An arginine on a strand of the target, an AraC family ligand binding domain-containing protein, is the landmark of this site. In the starting antibody Fv, two light-chain aspartates pair with its charge, while the heavy chain covers two prolines and several acidic residues.

Target: MEQALWTRARLGRCGPSLDLLTARFDKHVYSPHAHDEFTVGVCVGGSEVIDYRGGHIRTGPGSIVVLAPDEVHTGGPGNATDGYAYRALYADTTLLTEGTLGGLPHFREPLIDDPELAAAILSTHTELSACPDPLETESR

Starting design: VH: QVQLQQPGAELVMPGASVKLSCKASGYKVTYRATHWVKQRPGEGLEWIGEILAMLDYKNDNQKFKGKATLTVDKSSSTAYMQLSSLTSEDSAVYYCARAGYNDKGGYAMDYWGQGTSVTVSS VL: DIQMTQSPSSLSASLGGKVTITCKASQDILKDLAWYQHKPGKGPRLLIHYASKLQPGIPSRFSGSGSGRDYSFSISNLEPVDIATYYCLQNDSPWTFGAGTKLELK

Computed backbone of the complex, before any changes:
């Protein structure tokens, strides 16, 4: 029942890549960790609890979570019975700074209540996952 | 202005089914979860389940499996709960509620209907 | 399922006074708890989400606190409009309410 499906999509012929995750876990718990990409995730089932910035975030179906690069966070099921399912985009920081003169964007609230944006993220995730341009030379 | 409209009362025969409506206005009913809650006379509140049509997502309290069926009709902006095989134990007030996230990351049933009082005659 | 133990089941209090209601969860619920007011003939009203955050339009005489398994809800400067039944709700599936606290005036 548990799965994690990774896909890498390249934005343009010589452009940056984007890692895409479709995940479903029953009991999996992520130890505290950090990574160097922005994480944008949409819950599609169940509930996840994430420790982040000294607080706790509970996701539910349709919620959007944004986790900034290099910030420690956890993940795990919100309860023992439902598990959690989500679709995530992992965006390299160069993707987000390309059109700006400054540093990384700062998201004040990691949990976003915007159903139209959630639908757009899910649609984009589906399109990029299904549009195979697997010119990946290596996994990172 | 967010509102959920429910009929005030339903009188039904034992063994029959009833389909309770919850008409949403001020938001897209398919984009928000609709929850259903039961309250028997003199008792507390009990969660029945939720449905989020945008994701084809349903989550039902196991206690109500086989009793309650949740659906959403996009064209009429209405959520429905069908109660089947009615008994006197099903006589209660039934509420629908919208769930939402608040700016501090909380998830709650933030707007509620006025409730439908279902009476199963014996 | 997460059990919510709400105390007391009923309260009598004087106008202008203060009351406190508690909920204890059977496990850590990480502040994912809401407080609702329910008056006869009306739908429940959300007062507090995420243990302590007031909904817009709710008077500051309502407050909430707690973490882990232990949560409290208080009303200060009681008014006649506060006569109601109050419920905690843990915000995860299956969603479970406390048994409720009926508030009456002396």
């Amino acid at each position: 029942m548990e799965q994690a499906l990774w896909t890498r999509a390249r934005l343009g012929r010589c452009g940056p890549s984007l890692d895409l995750l479709t995940a479903r876990f029953d009991k999996h718990v992520y130890s505290p960790h950090a990574h160097d990409e922005f994480t944008v995730g949409v819950c599609v089932g169940g509930s996840e609890v994430i420790d982040y910035r000294g607080g706790h975030i509970r996701t539910g179906p349709g919620s959007i979570v944004v986790l900034a690069p290099d910030e420690v966070h956890t993940g795990g099921p919100g309860n023992a019975t439902d598990g959690y399912a989500y679709r995530a985009l992992y965006a390299d920081t160069t993707l987000l700074t390309e059109g700006t003169l400054g540093g990384l964007p700062h998201f004040r609230e990691p949990l976003i209540d915007d159903p139209e944006l959630a639908a757009a993220i899910l649609s984009t995730h589906t399109e990029l996952s299904a549009c195979p341009d697997p010119l990946e030379t290596e996994s990172r | 202005q967010v509102q959920l409209q429910q009929p005030g009362a339903e009188l039904v025969m034992p063994g029959a089914s009833v389909k309770l409506s919850c008409k949403a206005s001020g938001y897209k009913v398919t984009y928000r979860a609709t929850h259903w809650v039961k309250q028997r006379p003199g008792e507390g509140l009990e969660w029945i389940g939720e449905i989020l049509a945008m994701l084809d997502y349903k989550n039902d309290n196991q206690k109500f499996k086989g009793k309650a069926t949740l659906t959403v009709d996009k064209s009429s902006s209405t959520a429905y709960m069908q109660l089947s095989s009615l008994t006197s134990e099903d006589s209660a007030v039934y509420y629908c509620a919208r769930a939402g996230y608040n700016d501090k990351g909380g998830y709650a049933m933030d707007y509620w209907g006025q409730g439908t009082s279902v009476t199963v005659s014996s | 399922d997460i059990q919510m133990t709400q105390s007391p089941s009923s309260l009598s209090a004087s106008l202008g006074g203060k009351v406190t209601i508690t909920c204890k969860a059977s496990q850590d619920i990480l502040k994912d708890l809401a407080w609702y007011q329910h008056k006869p003939g009306k739908g429940p009203r959300l007062l507090i989400h995420y243990a302590s955050k007031l909904q817009p339009g709710i008077p500051s005489r309502f407050s909430g606190s707690g973490s882990g398994r232990d949560y409290s809800f208080s009303i200060s400067n009681l008014e006649p409009v506060d006569i109601a039944t109050y419920y905690c709700l843990q915000n995860d599936s299956p969603w479970t309410f406390g048994a409720g606290t009926k508030l009456e005036l002396k």

The structures and binding outcomes here are all computed, not measured. HC and LC mark the binder's heavy and light chains, and unmarked residues are the target's. Numbering is sequential along each chain.

## Trial 1: HC G105D

Next to the reference, meaning the best design so far, HC G105D is predicted to bind worse. HC Gly105 in CDR-H3 brushes Arg58 and Leu111, whereas aspartate finds no lasting partner. The HC Tyr101 backbone gains a hydrogen bond to Asp113, but LC Ser93 loses one to Asp82. The loop may need glycine's flexibility.

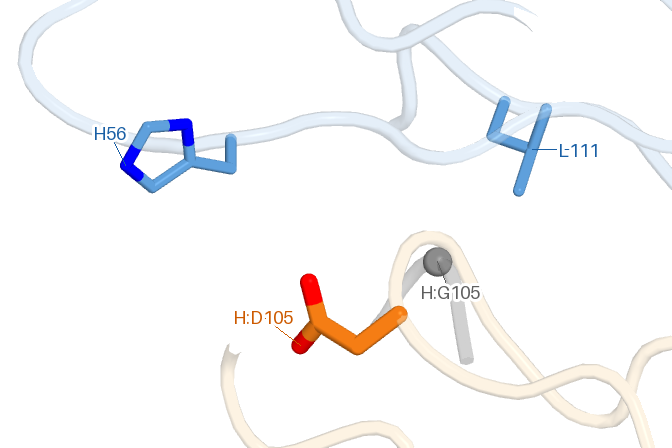
HC G105D with His56 and Leu111, showing the old side chain in gray, the new in orange and target residues in blue. Here and below, any dashes link polar atoms that lie close in one sampled model; a bond that most other predictions lack is treated as absent in the text.

## Trial 2: HC Y31I

The HC Y31I mutant is expected to bind much as the reference does. Isoleucine rests against Pro115 and Glu116 just as this CDR-H1 tyrosine does, suggesting that the helix there accepts a nonpolar surface without needing a ring. The reference stays.

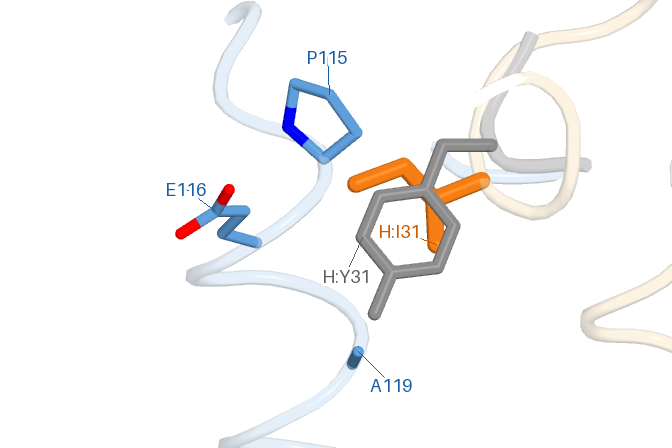
HC Y31I with Pro115, Glu116 and Ala119.

## Trial 3: HC R32Y/LC L30P

By prediction, HC R32Y/LC L30P leaves the binder holding far less tightly. In the reference, HC Arg32 forms a salt bridge with Asp113 and touches Pro115, while LC Leu30 covers Val49 and His56. The variant cannot be placed reliably. Lost charge pairing, a CDR-L1 distorted by proline, or both could be responsible.

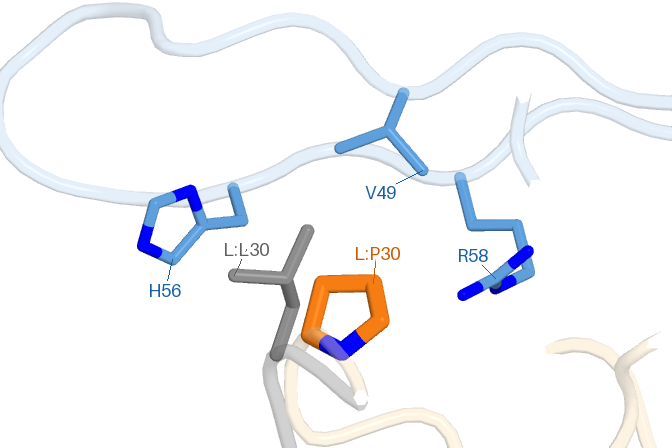
LC L30P, laid onto the reference pose, with Val49, His56 and Arg58.

## Trial 4: LC D32Y

If the binder undergoes LC D32Y, the complex is predicted to form more readily. This CDR-L1 position gives up its salt bridge to Arg58, but tyrosine lies against both His56 and Arg58 and hydrogen-bonds to the Arg58 backbone. The backbones of LC Leu30 and LC Asn91 gain bonds to His56 and Arg58 respectively, although HC Lys28 loses its salt bridge to Glu116. A close fit along the strand seems to outweigh the lost ion pairs. This variant becomes the reference.

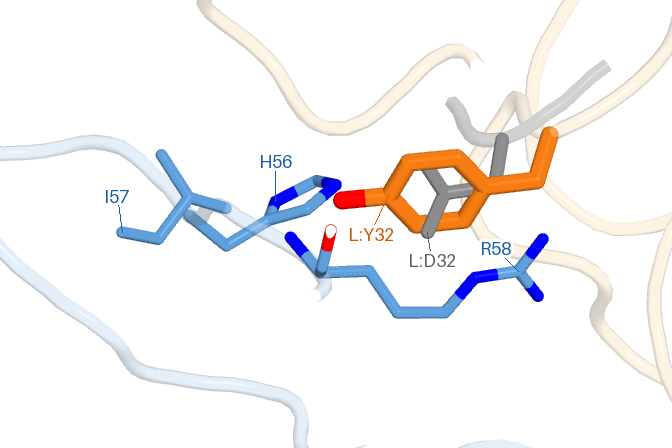
LC D32Y with His56, Ile57 and Arg58.

## Trial 5: HC Y31N/K104Y

Carrying HC Y31N/K104Y, the binder is expected to attach less firmly. HC Asn31 offers a hydrogen bond to Glu116 in place of tyrosine's packing across Pro115, Glu116 and Ala119. HC Tyr104 loses lysine's backbone bond with Arg58 and only grazes the target. The HC Lys28 salt bridge returns, but LC Leu30 loses its bond to His56, and LC Tyr32 its packing there. Neither edit can be singled out, and neither is kept.

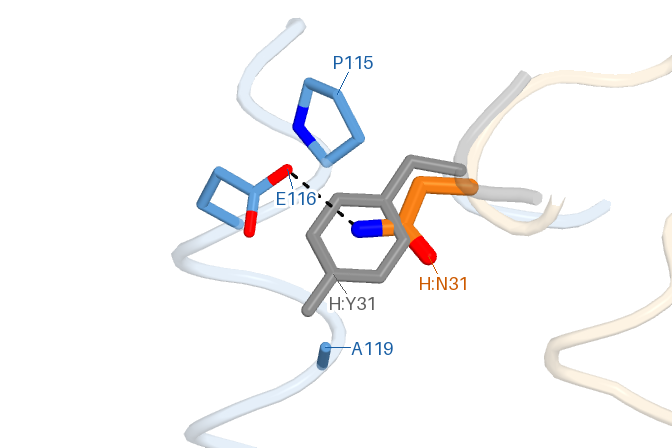
HC Y31N with Pro115, Glu116 and Ala119.

## Trial 6: HC D103R

Next to the reference, the HC D103R variant binds worse in the model. HC Asp103 in CDR-H3 sits against the like-charged Glu109, so reversing its charge looks attractive. Yet arginine touches Glu109 without forming a salt bridge, and LC Leu30 loses its backbone bond to His56. Neighboring opposite charges do not necessarily pair.

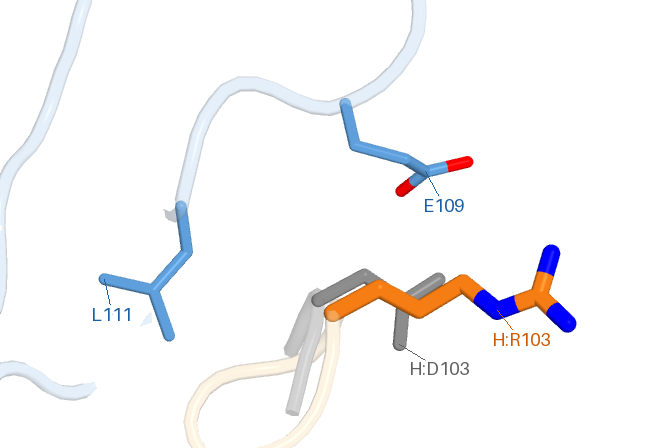
HC D103R with Glu109 and Leu111.

## Trial 7: HC N102Y/D103R

The HC N102Y/D103R mutant is predicted to bind less avidly than the reference. HC Tyr102 skims Leu111 as asparagine does, and HC Arg103 again lies against Glu109. These contacts do not explain the loss, though the previous trial casts suspicion on the arginine.

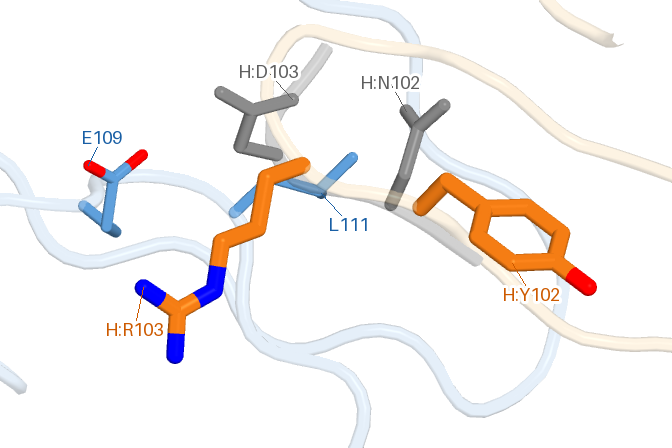
HC N102Y/D103R with Glu109 and Leu111.

## Trial 8: HC Y57G

In the model, HC Y57G leaves the binder gripping far less tightly. The CDR-H2 tyrosine lies over Gly45 and Pro61, and without it no dependable binding arrangement emerges. Glycine and proline present a surface well suited to a flat ring, which probably makes this tyrosine an anchor.

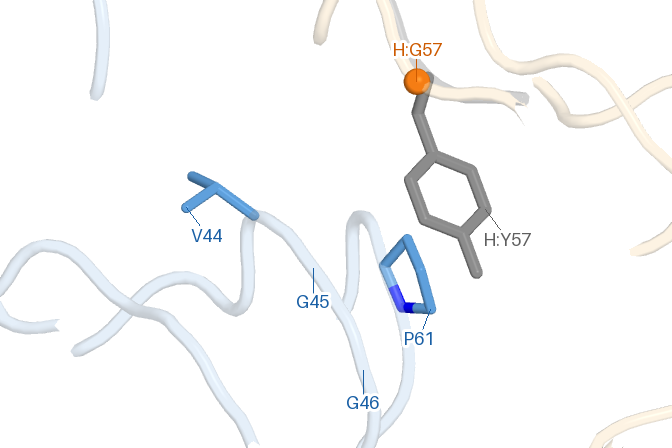
HC Y57G with Val44, Gly45, Gly46 and Pro61.

## Trial 9: HC G100R/LC I29L

With HC G100R/LC I29L, the complex is expected to form more readily. HC Gly100 hardly reaches Asp113, whereas arginine extends from CDR-H3 to form a salt bridge with it. LC position 29 makes no stable contact before or after, and HC Met54 loses its contact with Ala119. The salt bridge is a plausible cause, but the edits are not tested apart. Both enter the reference.

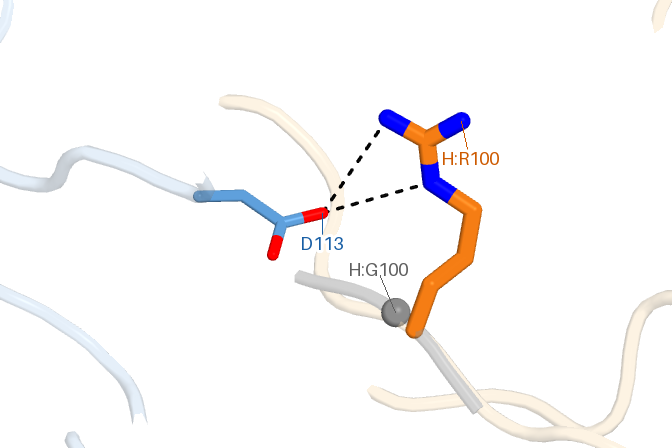
HC G100R with Asp113.

## Trial 10: HC R100T/LC Y32N

Carrying HC R100T/LC Y32N, the binder is predicted to attach less firmly. Threonine reduces the Asp113 salt bridge to a hydrogen bond, and asparagine touches Arg58 without bonding to its backbone. LC Asp92 regains a salt bridge to Arg58, while HC Tyr101 loses its backbone bond to Asp113. Either shortened side chain may contribute to the loss.

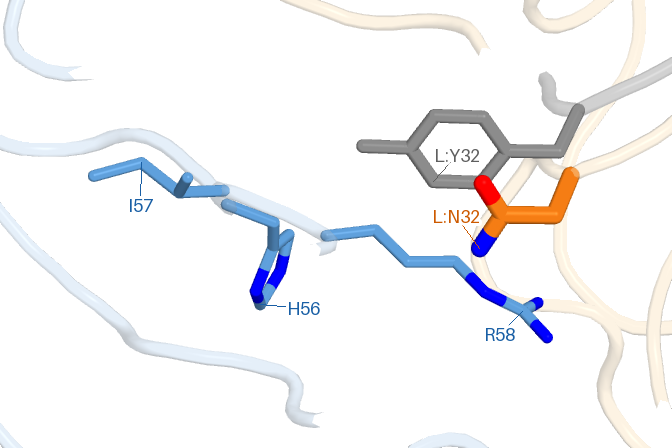
LC Y32N with His56, Ile57 and Arg58.

## Trial 11: HC K104Y

Next to the reference, HC K104Y is computed to bind about equally well. Lysine here only brushes Leu111, and tyrosine only brushes His56, Ile57 and Arg58, so this side chain appears to matter little. That points toward HC Y31N as the liability in trial 5, although the reference has since changed. Lysine stays.

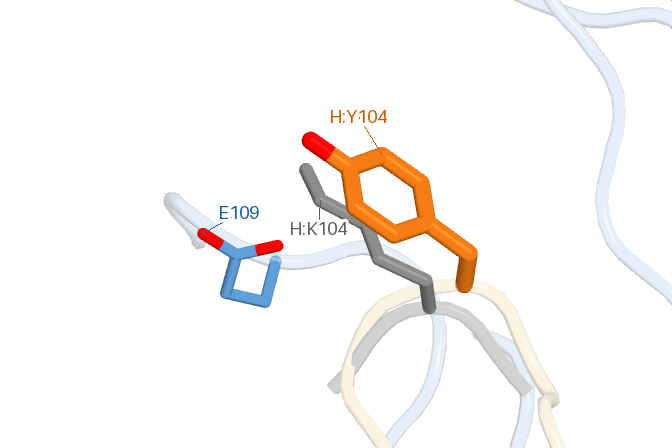
HC K104Y with Glu109.

## Trial 12: HC Y31F/G105P

The HC Y31F/G105P mutant is expected to bind far less avidly than the reference. Phenylalanine keeps the Pro115 and Glu116 contacts and adds Ala119. Proline loses glycine's light touch on Arg58 and Leu111, and HC Tyr101 loses its Ser63 contact and its hydrogen bonds to Pro61 and Asp113. A CDR-H3 reshaped by proline is the likelier explanation, consistent with trial 1, but that edit is not isolated.

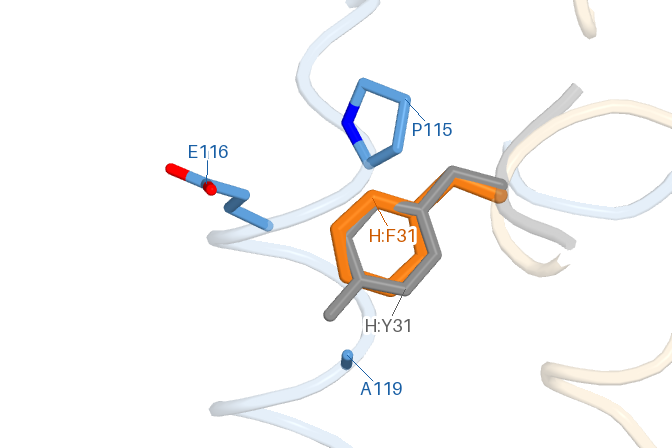
HC Y31F with Pro115, Glu116 and Ala119.

## Trial 13: HC Y101N

By prediction, HC Y101N leaves the binder holding less tightly. Tyrosine spans Gly60, Ser63 and Asp113 and hydrogen-bonds to the Pro61 backbone. Asparagine touches and bonds to Asp113 alone. HC Tyr107 picks up Gly60, but apparently cannot make up for the missing ring.

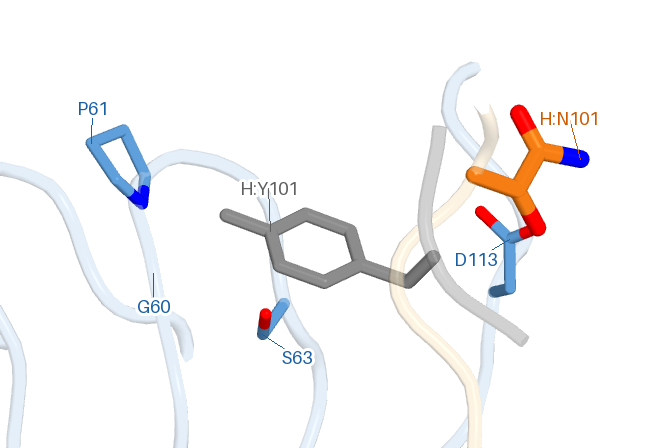
HC Y101N with Gly60, Pro61, Ser63 and Asp113.

## Trial 14: HC N102Y

If the binder undergoes HC N102Y alone, the modelled complex forms more readily. Both old and new side chains merely skim Leu111, so direct contact does not explain the gain. However, HC Tyr101 now also rests on Pro61 and Leu111, and HC Lys104 bonds backbone to backbone with Arg58. The edit may settle CDR-H3, a benefit perhaps masked in trial 7 by HC Arg103 or dependent on the newer reference. This variant becomes the reference.

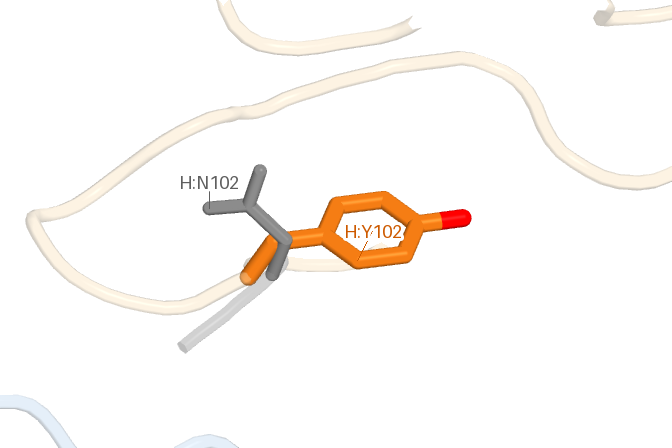
HC N102Y, with no target residue close enough to be drawn.

## Trial 15: LC D92E

Carrying LC D92E, the binder is predicted to attach with about equal firmness. The longer CDR-L3 side chain still touches Asn79 but loses aspartate's hydrogen bond to it, suggesting that this bond contributes little. Aspartate stays.

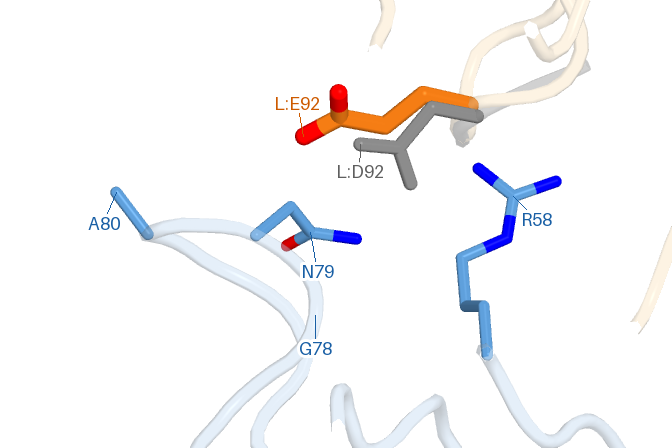
LC D92E with Arg58, Gly78, Asn79 and Ala80.

## The final design

The best design is that of trial 14. It carries HC G100R/N102Y and LC I29L/D32Y, has a confidently modelled interface, and is predicted to bind far better than the start.

Final design: VH: QVQLQQPGAELVMPGASVKLSCKASGYKVTYRATHWVKQRPGEGLEWIGEILAMLDYKNDNQKFKGKATLTVDKSSSTAYMQLSSLTSEDSAVYYCARARYYDKGGYAMDYWGQGTSVTVSS VL: DIQMTQSPSSLSASLGGKVTITCKASQDLLKYLAWYQHKPGKGPRLLIHYASKLQPGIPSRFSGSGSGRDYSFSISNLEPVDIATYYCLQNDSPWTFGAGTKLELK

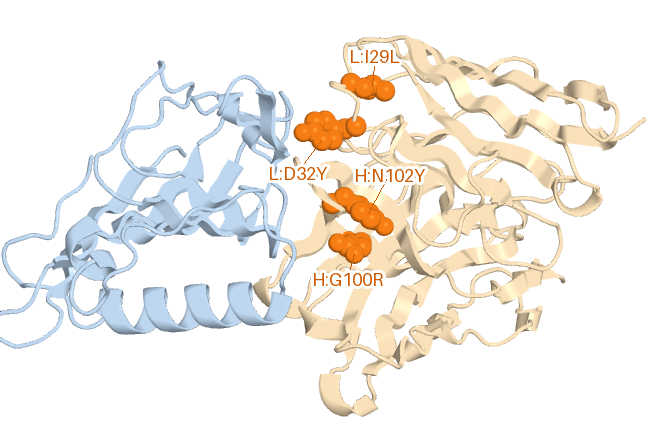
The whole final complex, with the target pale blue, the binder pale orange and side chains that differ from the start as orange spheres.

The predictions favor tyrosines laid along the target's backbone: LC Tyr32 at His56 and Arg58, HC Tyr57 over Gly45 and Pro61, and HC Tyr101 between Gly60 and Asp113. They also favor designs with positive charge facing Asp113, from HC Arg32 and HC Arg100, and with nonpolar LC Leu30 over Val49 and His56, though that evidence comes from paired edits. HC position 31 appears to want a sizeable nonpolar surface against Pro115. CDR-H3 fares best with HC Tyr102 and HC Gly105, probably through loop shape, while HC position 104 tolerates tyrosine and LC position 92 glutamate.

The predictions argue against shrinking the contact tyrosines, replacing HC Gly105, or placing arginine at HC position 103 simply because Glu109 is near. Proline in the contact loops also calls for caution, since both variants that introduce it are predicted to bind far worse.